Substitutions in a minibinder against a Planifilum MarR regulator

The target was a DNA-binding transcriptional regulator of the MarR family, from Planifilum.

Target sequence: MNSRLAAIQEFESTLRVVFRSIHKDLSDLLGDQMTMAEYHVLKILHRDGSLRITDLAHDLGVSLSHVTNVTDRLEDKGWVVRRRSERDRRSVELHITEAGRKRMDQLLREKEKYFQEKLSSLPTETIHTLNDLLKRLI

Starting minibinder: SRARRRRKVKKDAVEYYTLGEGLLNRAEELAPGDEERRREIRRVLRRIRRNKREVEAMPGGVDPEENEDLLDLARLVKLIIFFSP

In silico complex, binder last:
Amino acid sequence: MNSRLAAIQEFESTLRVVFRSIHKDLSDLLGDQMTMAEYHVLKILHRDGSLRITDLAHDLGVSLSHVTNVTDRLEDKGWVVRRRSERDRRSVELHITEAGRKRMDQLLREKEKYFQEKLSSLPTETIHTLNDLLKRLI
Amino acid sequence: SRARRRRKVKKDAVEYYTLGEGLLNRAEELAPGDEERRREIRRVLRRIRRNKREVEAMPGGVDPEENEDLLDLARLVKLIIFFSP
């Protein structure tokens, strides 16, 4: 019996379970009110305030059609508005609204708390040990 | 319902793969002189594109419990986007 191989296989299984647990927790944080694509666009606009829609599509590496669809949903929710660019009236700029900023601020606070709550049952010493062990895998 | 859940899982997975493609396309543009990293990026891109096509081809949606391995890459993309600065 190879106890080392068995331990490695158990580690792989444990890691997969933890990974899927984290994914579920993040789905709960976003809830039914925001898709991941919407989160991604809103996060960029929260940082920059506004961007041309074509620049956003380029930065995300996705089609203009994709960004337009996501923007439609964000605008329907009142989190983003479209305006024509003053520099080029054929160009559309996306602007985060006050409501969008507040929603994103709330989500960022929940994100900051996520690992605090996830690890809440572990003593600080155990968290340090876990961090040190995980760093050896880099 | 189970049918609605399967359709949502499919829709979400396709979205995550699309976002993953975008991230990797951008990363490749930013690494013009690093051949080892470019090969790694292209390998992951091929996997993402293959998985995306497989998910798109599933009639009636994706059963998450029967397709956990297929969905793991999409879930990883979600985590990367959520926790990135």

Nothing here rests on binding measurements; every structure and outcome is a prediction.

The first candidate made two substitutions in the binder, Glu68→Ala and Phe83→Leu, and was a poorer predicted binder than the start. Glu68 had formed a salt bridge with the target's Arg20, while Phe83 had rested against target Leu26, Lys111, Tyr114 and Phe115. The candidate could not be placed reliably on the target, so its contacts offered no explanation. The starting sequence remained the working design.

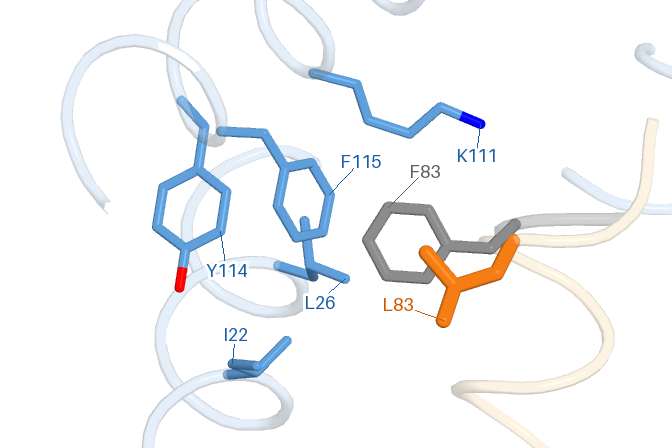
Phe83→Leu, with the old side chain in gray, the new one in orange, and target residues including Leu26, Tyr114 and Phe115 in blue. Dashes in these pictures mark polar contacts in a single prediction; only those that persist from model to model count as bonds in the text.

Thr18→Leu and Phe82→Tyr came next, and the predicted effect was positive. On the binder's first helix, Thr18 had only grazed target Val62 and His66, whereas leucine settled against His66, plausibly burying more surface. On the third helix, Tyr82 kept most of phenylalanine's neighbors but lost target Leu29 and a backbone hydrogen bond to target Lys111. Both substitutions entered the working design, their separate contributions unknown.

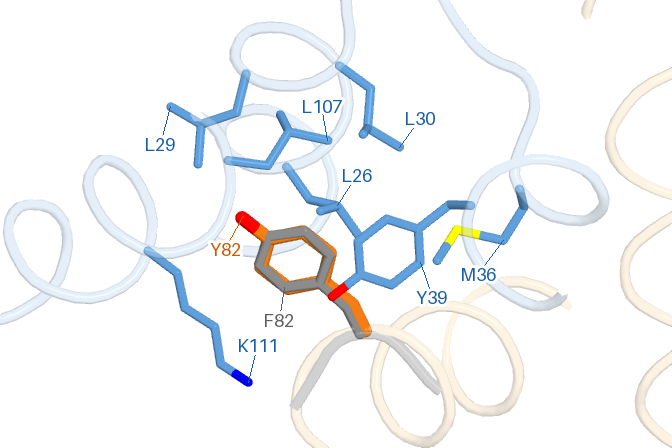
Phe82→Tyr among target residues including Leu26, Met36, Tyr39 and Lys111.

With Gly22→Lys and Asp72→Glu, the modelled interaction got much weaker, and no dependable pose emerged. Gly22 had lain close to target Leu60 and Gly61, where a long lysine may not fit. Asp72 had paired with target Arg20, and glutamate would carry that charge farther from the helix. Either could have disturbed the fit.

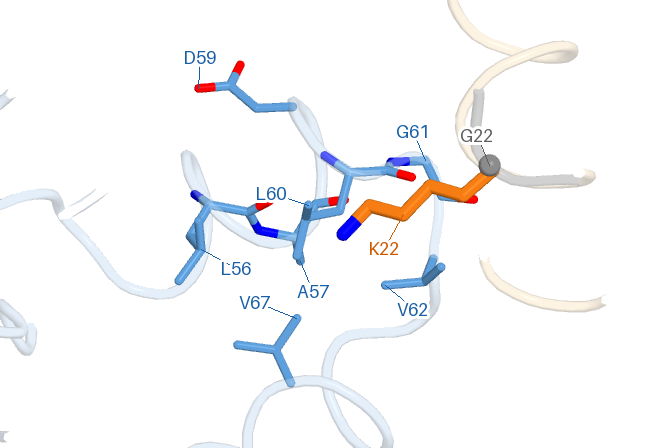
Gly22→Lys, laid onto the earlier design's pose, near target Leu60, Gly61 and Val62.

A candidate carrying Leu19→Val and Asp69→Gln came out far behind in the prediction. Leu19 had leaned on target Met36 and Ala37, and Asp69 had made a salt bridge with target Arg20. Valine is shorter than leucine and less comfortable in a helix, and glutamine has no charge, but the new pose was too uncertain to show what mattered.

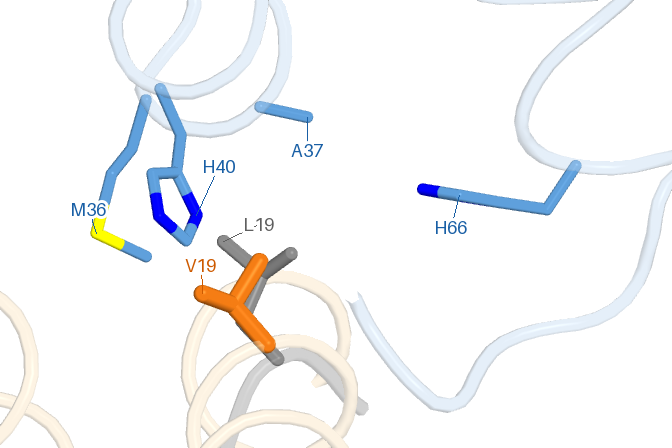
Leu19→Val beside target Met36, Ala37, His40 and His66.

Combining Arg75→Phe with Phe83→Ile had a negative predicted effect. Phe75 removed a positive charge near target Arg20 and touched target Phe19 as well as His23, which looked favorable. Ile83, however, kept only target Phe115, giving up Ile22 and Lys111, and the binder's Ser84 lost a hydrogen bond to target Lys43. A looser end to the third helix may have contributed.

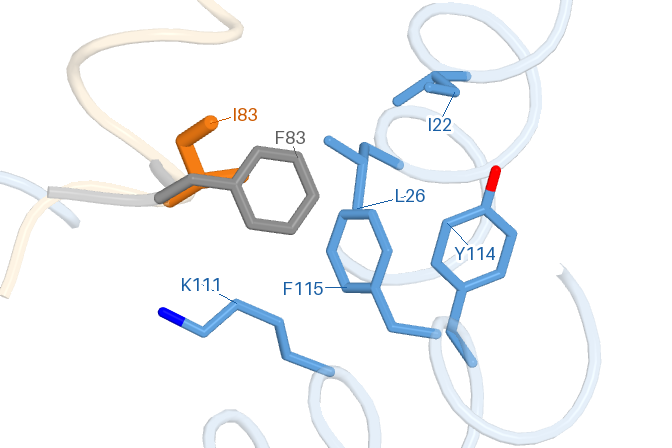
Phe83→Ile with target residues including Ile22, Lys111 and Phe115.

Lys78→Phe was paired with the reversion Tyr82→Phe, and the modelled interaction got much stronger. Lys78 had hydrogen-bonded to target Ser27 and the backbone of His23 while lying along target His23, Leu26 and Met36. Phenylalanine gave up those bonds, kept the packing and extended it to target Ser27 and Leu30. The restored Phe82 also reached Leu30, and its backbone bonded to target Lys43.

This largely nonpolar patch probably suited plain aromatic rings, since burying a charge or a hydroxyl means stripping away water. Both substitutions were adopted, leaving the working design with Leu18 and Phe78 as its differences from the start.

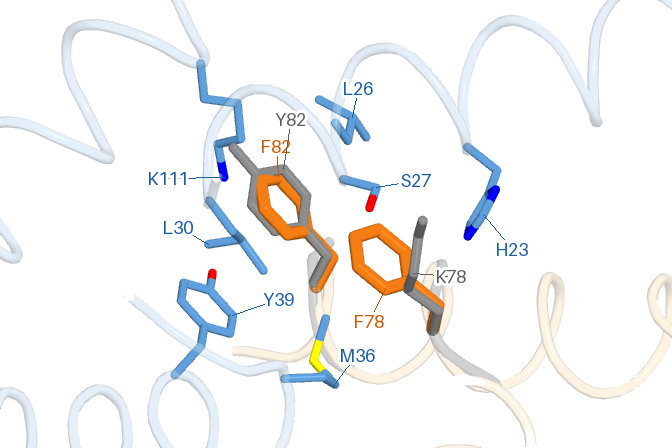
Lys78→Phe and Tyr82→Phe amid target His23, Leu26, Leu30, Met36 and Tyr39.

Pro32→Glu, Glu56→Ala, Glu68→Asp and Phe83→Leu together gave a better predicted binder. Binder positions 32 and 56 had no lasting contact with the target before or after. Glu68 had by now lost its salt bridge to target Arg20, and aspartate restored it, although the binder's Asp69 lost its own. Leu83 met target Leu26 and Phe115 just as phenylalanine had. The contacts singled out no cause, and all four substitutions joined the working design.

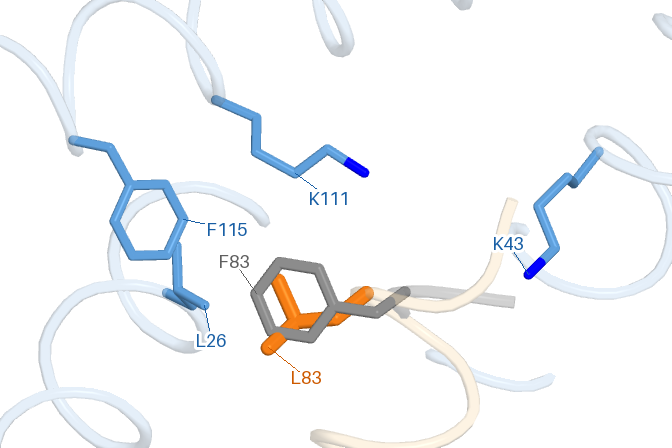
Phe83→Leu next to target Leu26, Lys43, Lys111 and Phe115.

The predicted effect of Arg26→Asn with Phe78→Gln was strongly negative. The binder's Arg26 had stretched along target His58 and Asp59, hydrogen-bonding to the histidine; asparagine bonded only to the Asp59 backbone. Gln78 made hydrogen bonds to target His23 and Ser27 but no longer touched target Leu26. The new polar bonds apparently did not repay the lost packing.

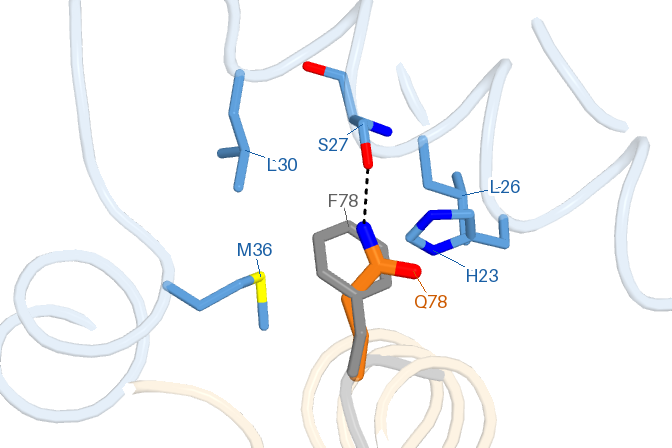
Phe78→Gln facing target His23, Leu26, Ser27 and Met36.

Another candidate combined Lys8→Tyr, Leu18→Ser, Asp72→Glu and Phe78→Met, and it was a much poorer predicted binder. Tyr8 found no stable partner, and Ser18 gave up leucine's hold on target His66. Glu72 lost both the packing against target Phe19 and the salt bridge to Arg20, suggesting that length mattered there as well as charge. Met78 kept most of the ring's neighbors but not target Ser27. The damage may well have been shared.

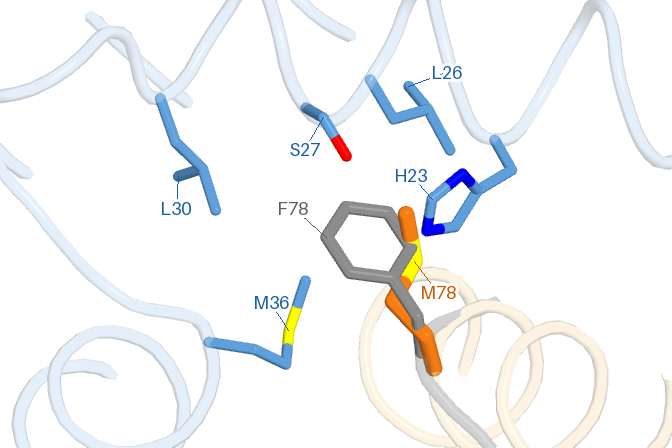
Phe78→Met alongside target His23, Leu26, Ser27 and Met36.

Glu15→Arg and Asp68→Phe made the modelled interaction far weaker. Glu15 had hydrogen-bonded to the backbone of target Met36 and sat against Ala37, at the start of a helix, where exposed backbone NH groups tend to welcome a carboxylate. Arginine cannot play that role, and it merely brushed target Thr35. Phe68 stayed against target Arg20 without the salt bridge. The charge reversal was a plausible cause, though it was not tested alone.

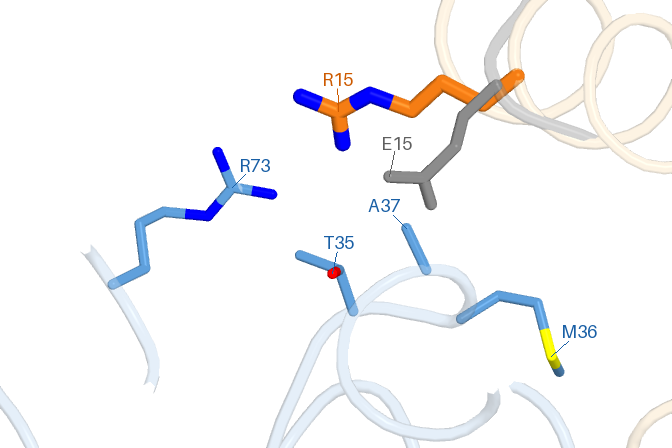
Glu15→Arg near target Thr35, Met36, Ala37 and Arg73.

With Gly33→Asp and Glu54→Ile, the prediction was essentially unchanged. These positions, in a binder loop and the second helix, had no consistent contact with the target in either form, which probably explained their tolerance. The working design stayed as it was.

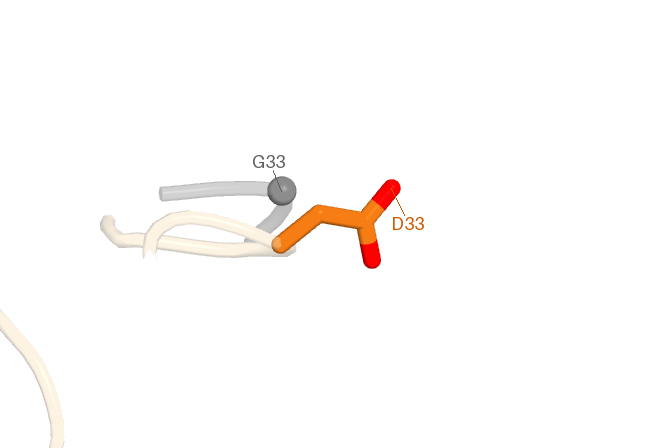
Gly33→Asp, with no target residue near enough to be drawn.

Leu19→Val, Asn25→Leu, Arg26→Ser and Arg75→Met, taken together, came out far behind in the prediction. Val19 kept target Met36 but lost Ala37, Leu25 could not make asparagine's hydrogen bond to the backbone of target Gly61, and Ser26 fell short of target His58. Met75 still lay against target Phe19 and His23, adding Arg20. The direct losses clustered on the binder's first helix, hinting that its grip had loosened.

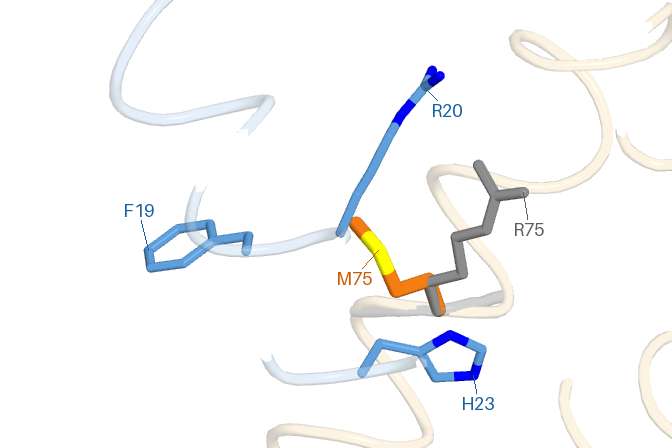
Arg75→Met beside target Phe19, Arg20 and His23.

For Arg26→Leu with Arg75→Thr, the predicted effect was large and negative. The new leucine touched target Gly61 in place of His58 and Asp59. Thr75 gained a hydrogen bond to target His23, but nearby the binder's Asp68 and Asp72 lost their packing against target Arg20 and Phe19, respectively. Removing the positive charge beside Arg20 was not enough to rescue this pair.

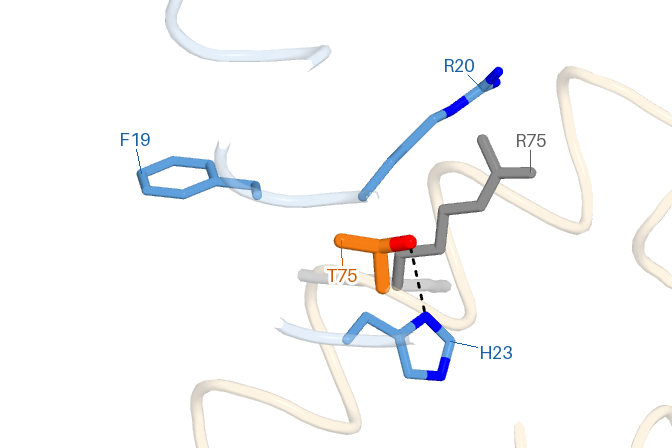
Arg75→Thr with target Phe19, Arg20 and His23.

The candidate with Leu19→Val, Arg26→Gln, Asp72→Val and Phe78→Val was a far poorer predicted binder. The original side chains had engaged much of the site, including target Ala37, His58, Arg20 and Leu26. No trustworthy pose remained to inspect, but the valines could have both thinned the contacts and destabilized the binder's helices.

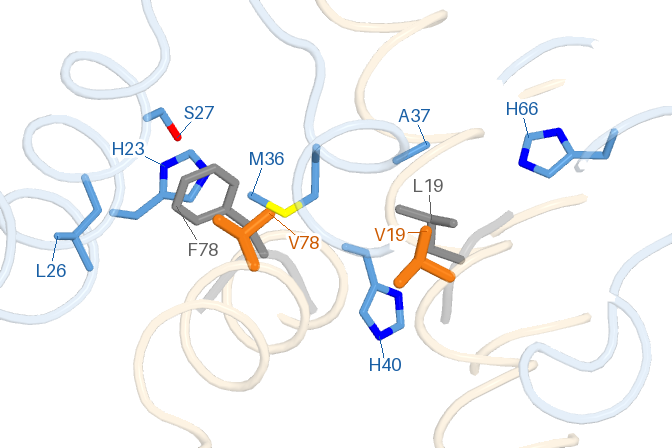
Phe78→Val and Leu19→Val among target residues including His23, Leu26, Met36 and Ala37.

Glu54→Ile and Asp68→Ala came out about level in the prediction. Position 54 again stayed clear of the target. Ala68 lost the salt bridge to target Arg20, but the binder's Asp69 formed one instead, so the neighboring acid may have covered for it. Neither substitution was carried forward.

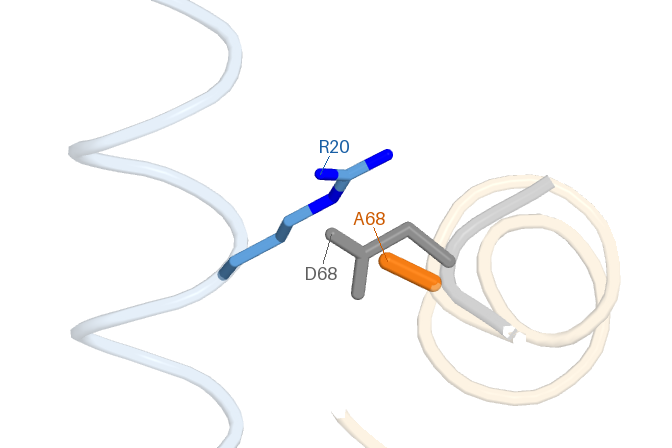
Asp68→Ala next to target Arg20.

Val44→Leu with Leu76→Met left the modelled interaction about as strong as before. Position 44 had no regular partner on the target, and Met76 rested on target Phe19 as leucine had. One nonpolar side chain of similar size seemed to serve as well as another, and the working design was kept.

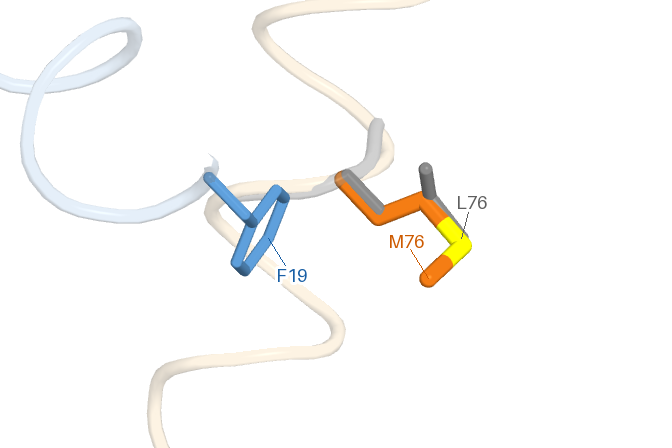
Leu76→Met beside target Phe19.

Lys8→Arg, Glu32→Pro, Asp68→Ala and Phe82→Met produced a poorer predicted binder. Positions 8 and 32 had little or no contact with the target, and the binder's Asp69 again took over the salt bridge to target Arg20. Met82 picked up target Leu30 but lost the packing against Leu107 and Lys111, along with a backbone hydrogen bond to target Tyr39. Since Ala68 had been tolerated in this working design, the missing ring was the likeliest explanation.

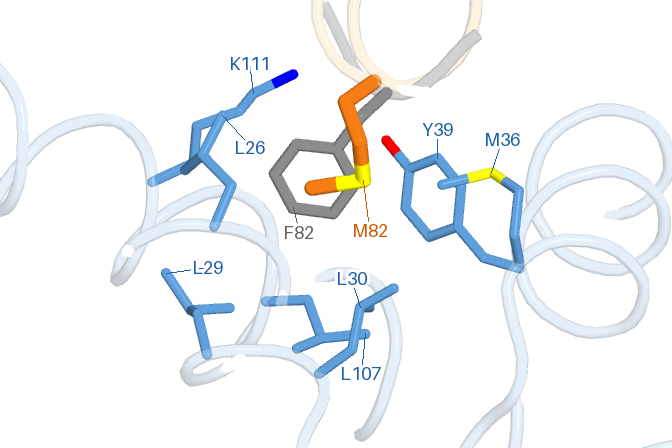
Phe82→Met amid target Leu26, Leu30, Tyr39, Leu107 and Lys111.

When Leu19→Phe was joined by Glu29→Lys, the modelled interaction got weaker. The new ring kept target Met36 and Ala37 and also reached Leu60 and Val62. Meanwhile the binder's Ile81 lost contact with target Tyr39, and its Phe82 with target Met36, so the extra bulk may have shifted the third helix. Lys29 also lost glutamate's hydrogen bond to target His58.

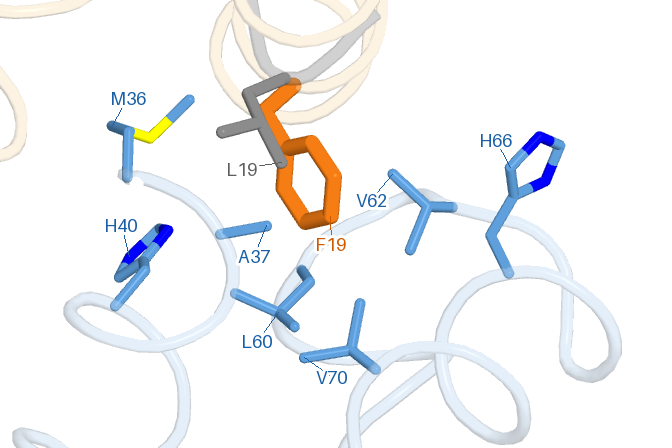
Leu19→Phe with target residues including Met36, Ala37, Leu60 and Val62.

A candidate bearing Lys8→Arg, Tyr16→Gly, Arg26→Lys and Val62→Ile came out behind in the prediction. Arg8 gained a salt bridge to target Asp32 and a hydrogen bond to the Gly31 backbone, while the binder's position 62 remained out of contact. Gly16 lost tyrosine's packing against target Met36 and may have loosened the helix. Lys26 still bonded to target His58 but no longer lay along it or Asp59, and the binder's Glu29 lost its bond to that histidine. The losses seem to have outweighed the gains.

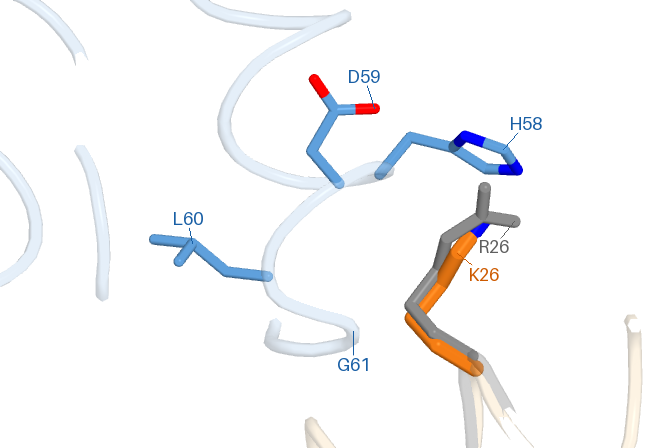
Arg26→Lys near target His58, Asp59, Leu60 and Gly61.

The best design overall was therefore the working design carrying Thr18→Leu, Pro32→Glu, Glu56→Ala, Glu68→Asp, Lys78→Phe and Phe83→Leu. It was a far better predicted binder than the start, with a confidently modelled interface.

Final sequence: SRARRRRKVKKDAVEYYLLGEGLLNRAEELAEGDEERRREIRRVLRRIRRNKREVAAMPGGVDPEENDDLLDLARLVFLIIFLSP

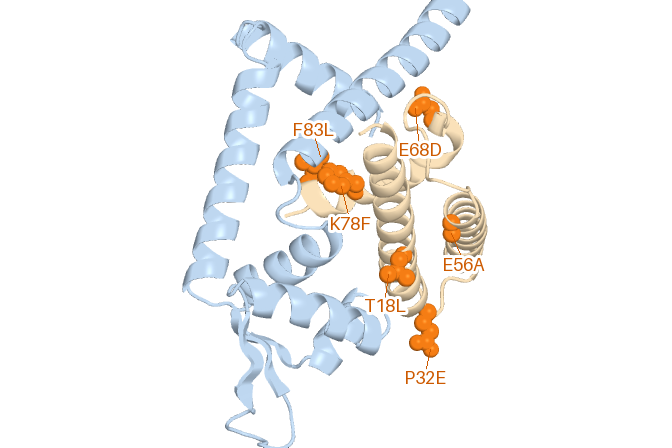
The whole final complex, with the target in pale blue, the binder in pale orange and the side chains that differ from the start as orange spheres.

The predictions favored a nonpolar end to the binder's third helix, with phenylalanines at 78 and 82 over target Leu26 and Met36. Around them, Leu79 met target Phe19 and His23, Ile81 met Tyr39, Leu83 met Phe115, and Ser84 hydrogen-bonded to target Lys43. Earlier in that helix, they favored a short acid at 72 for target Arg20, with arginine at 75 and leucine or methionine at 76 against target Phe19. The acid at 68 appeared dispensable when Asp69 could stand in.

On the binder's first helix, the preferred set was glutamate at 15 for the backbone of target Met36, tyrosine at 16, and leucines at 18 and 19 against target His66, Met36 and Ala37. Farther along, Asn25 bonded to target Gly61, and Arg26 and Glu29 to target His58.

Because substitutions always came in groups, each preference is an inference. With that caution, the predictions argued against polar or smaller side chains at 78, methionine at 82, valine or phenylalanine at 19, a long side chain at 22, a positive charge at 15, and replacing Arg26, Asp72 or Arg75. Candidates that gained a hydrogen bond or salt bridge while giving up established packing repeatedly came out behind.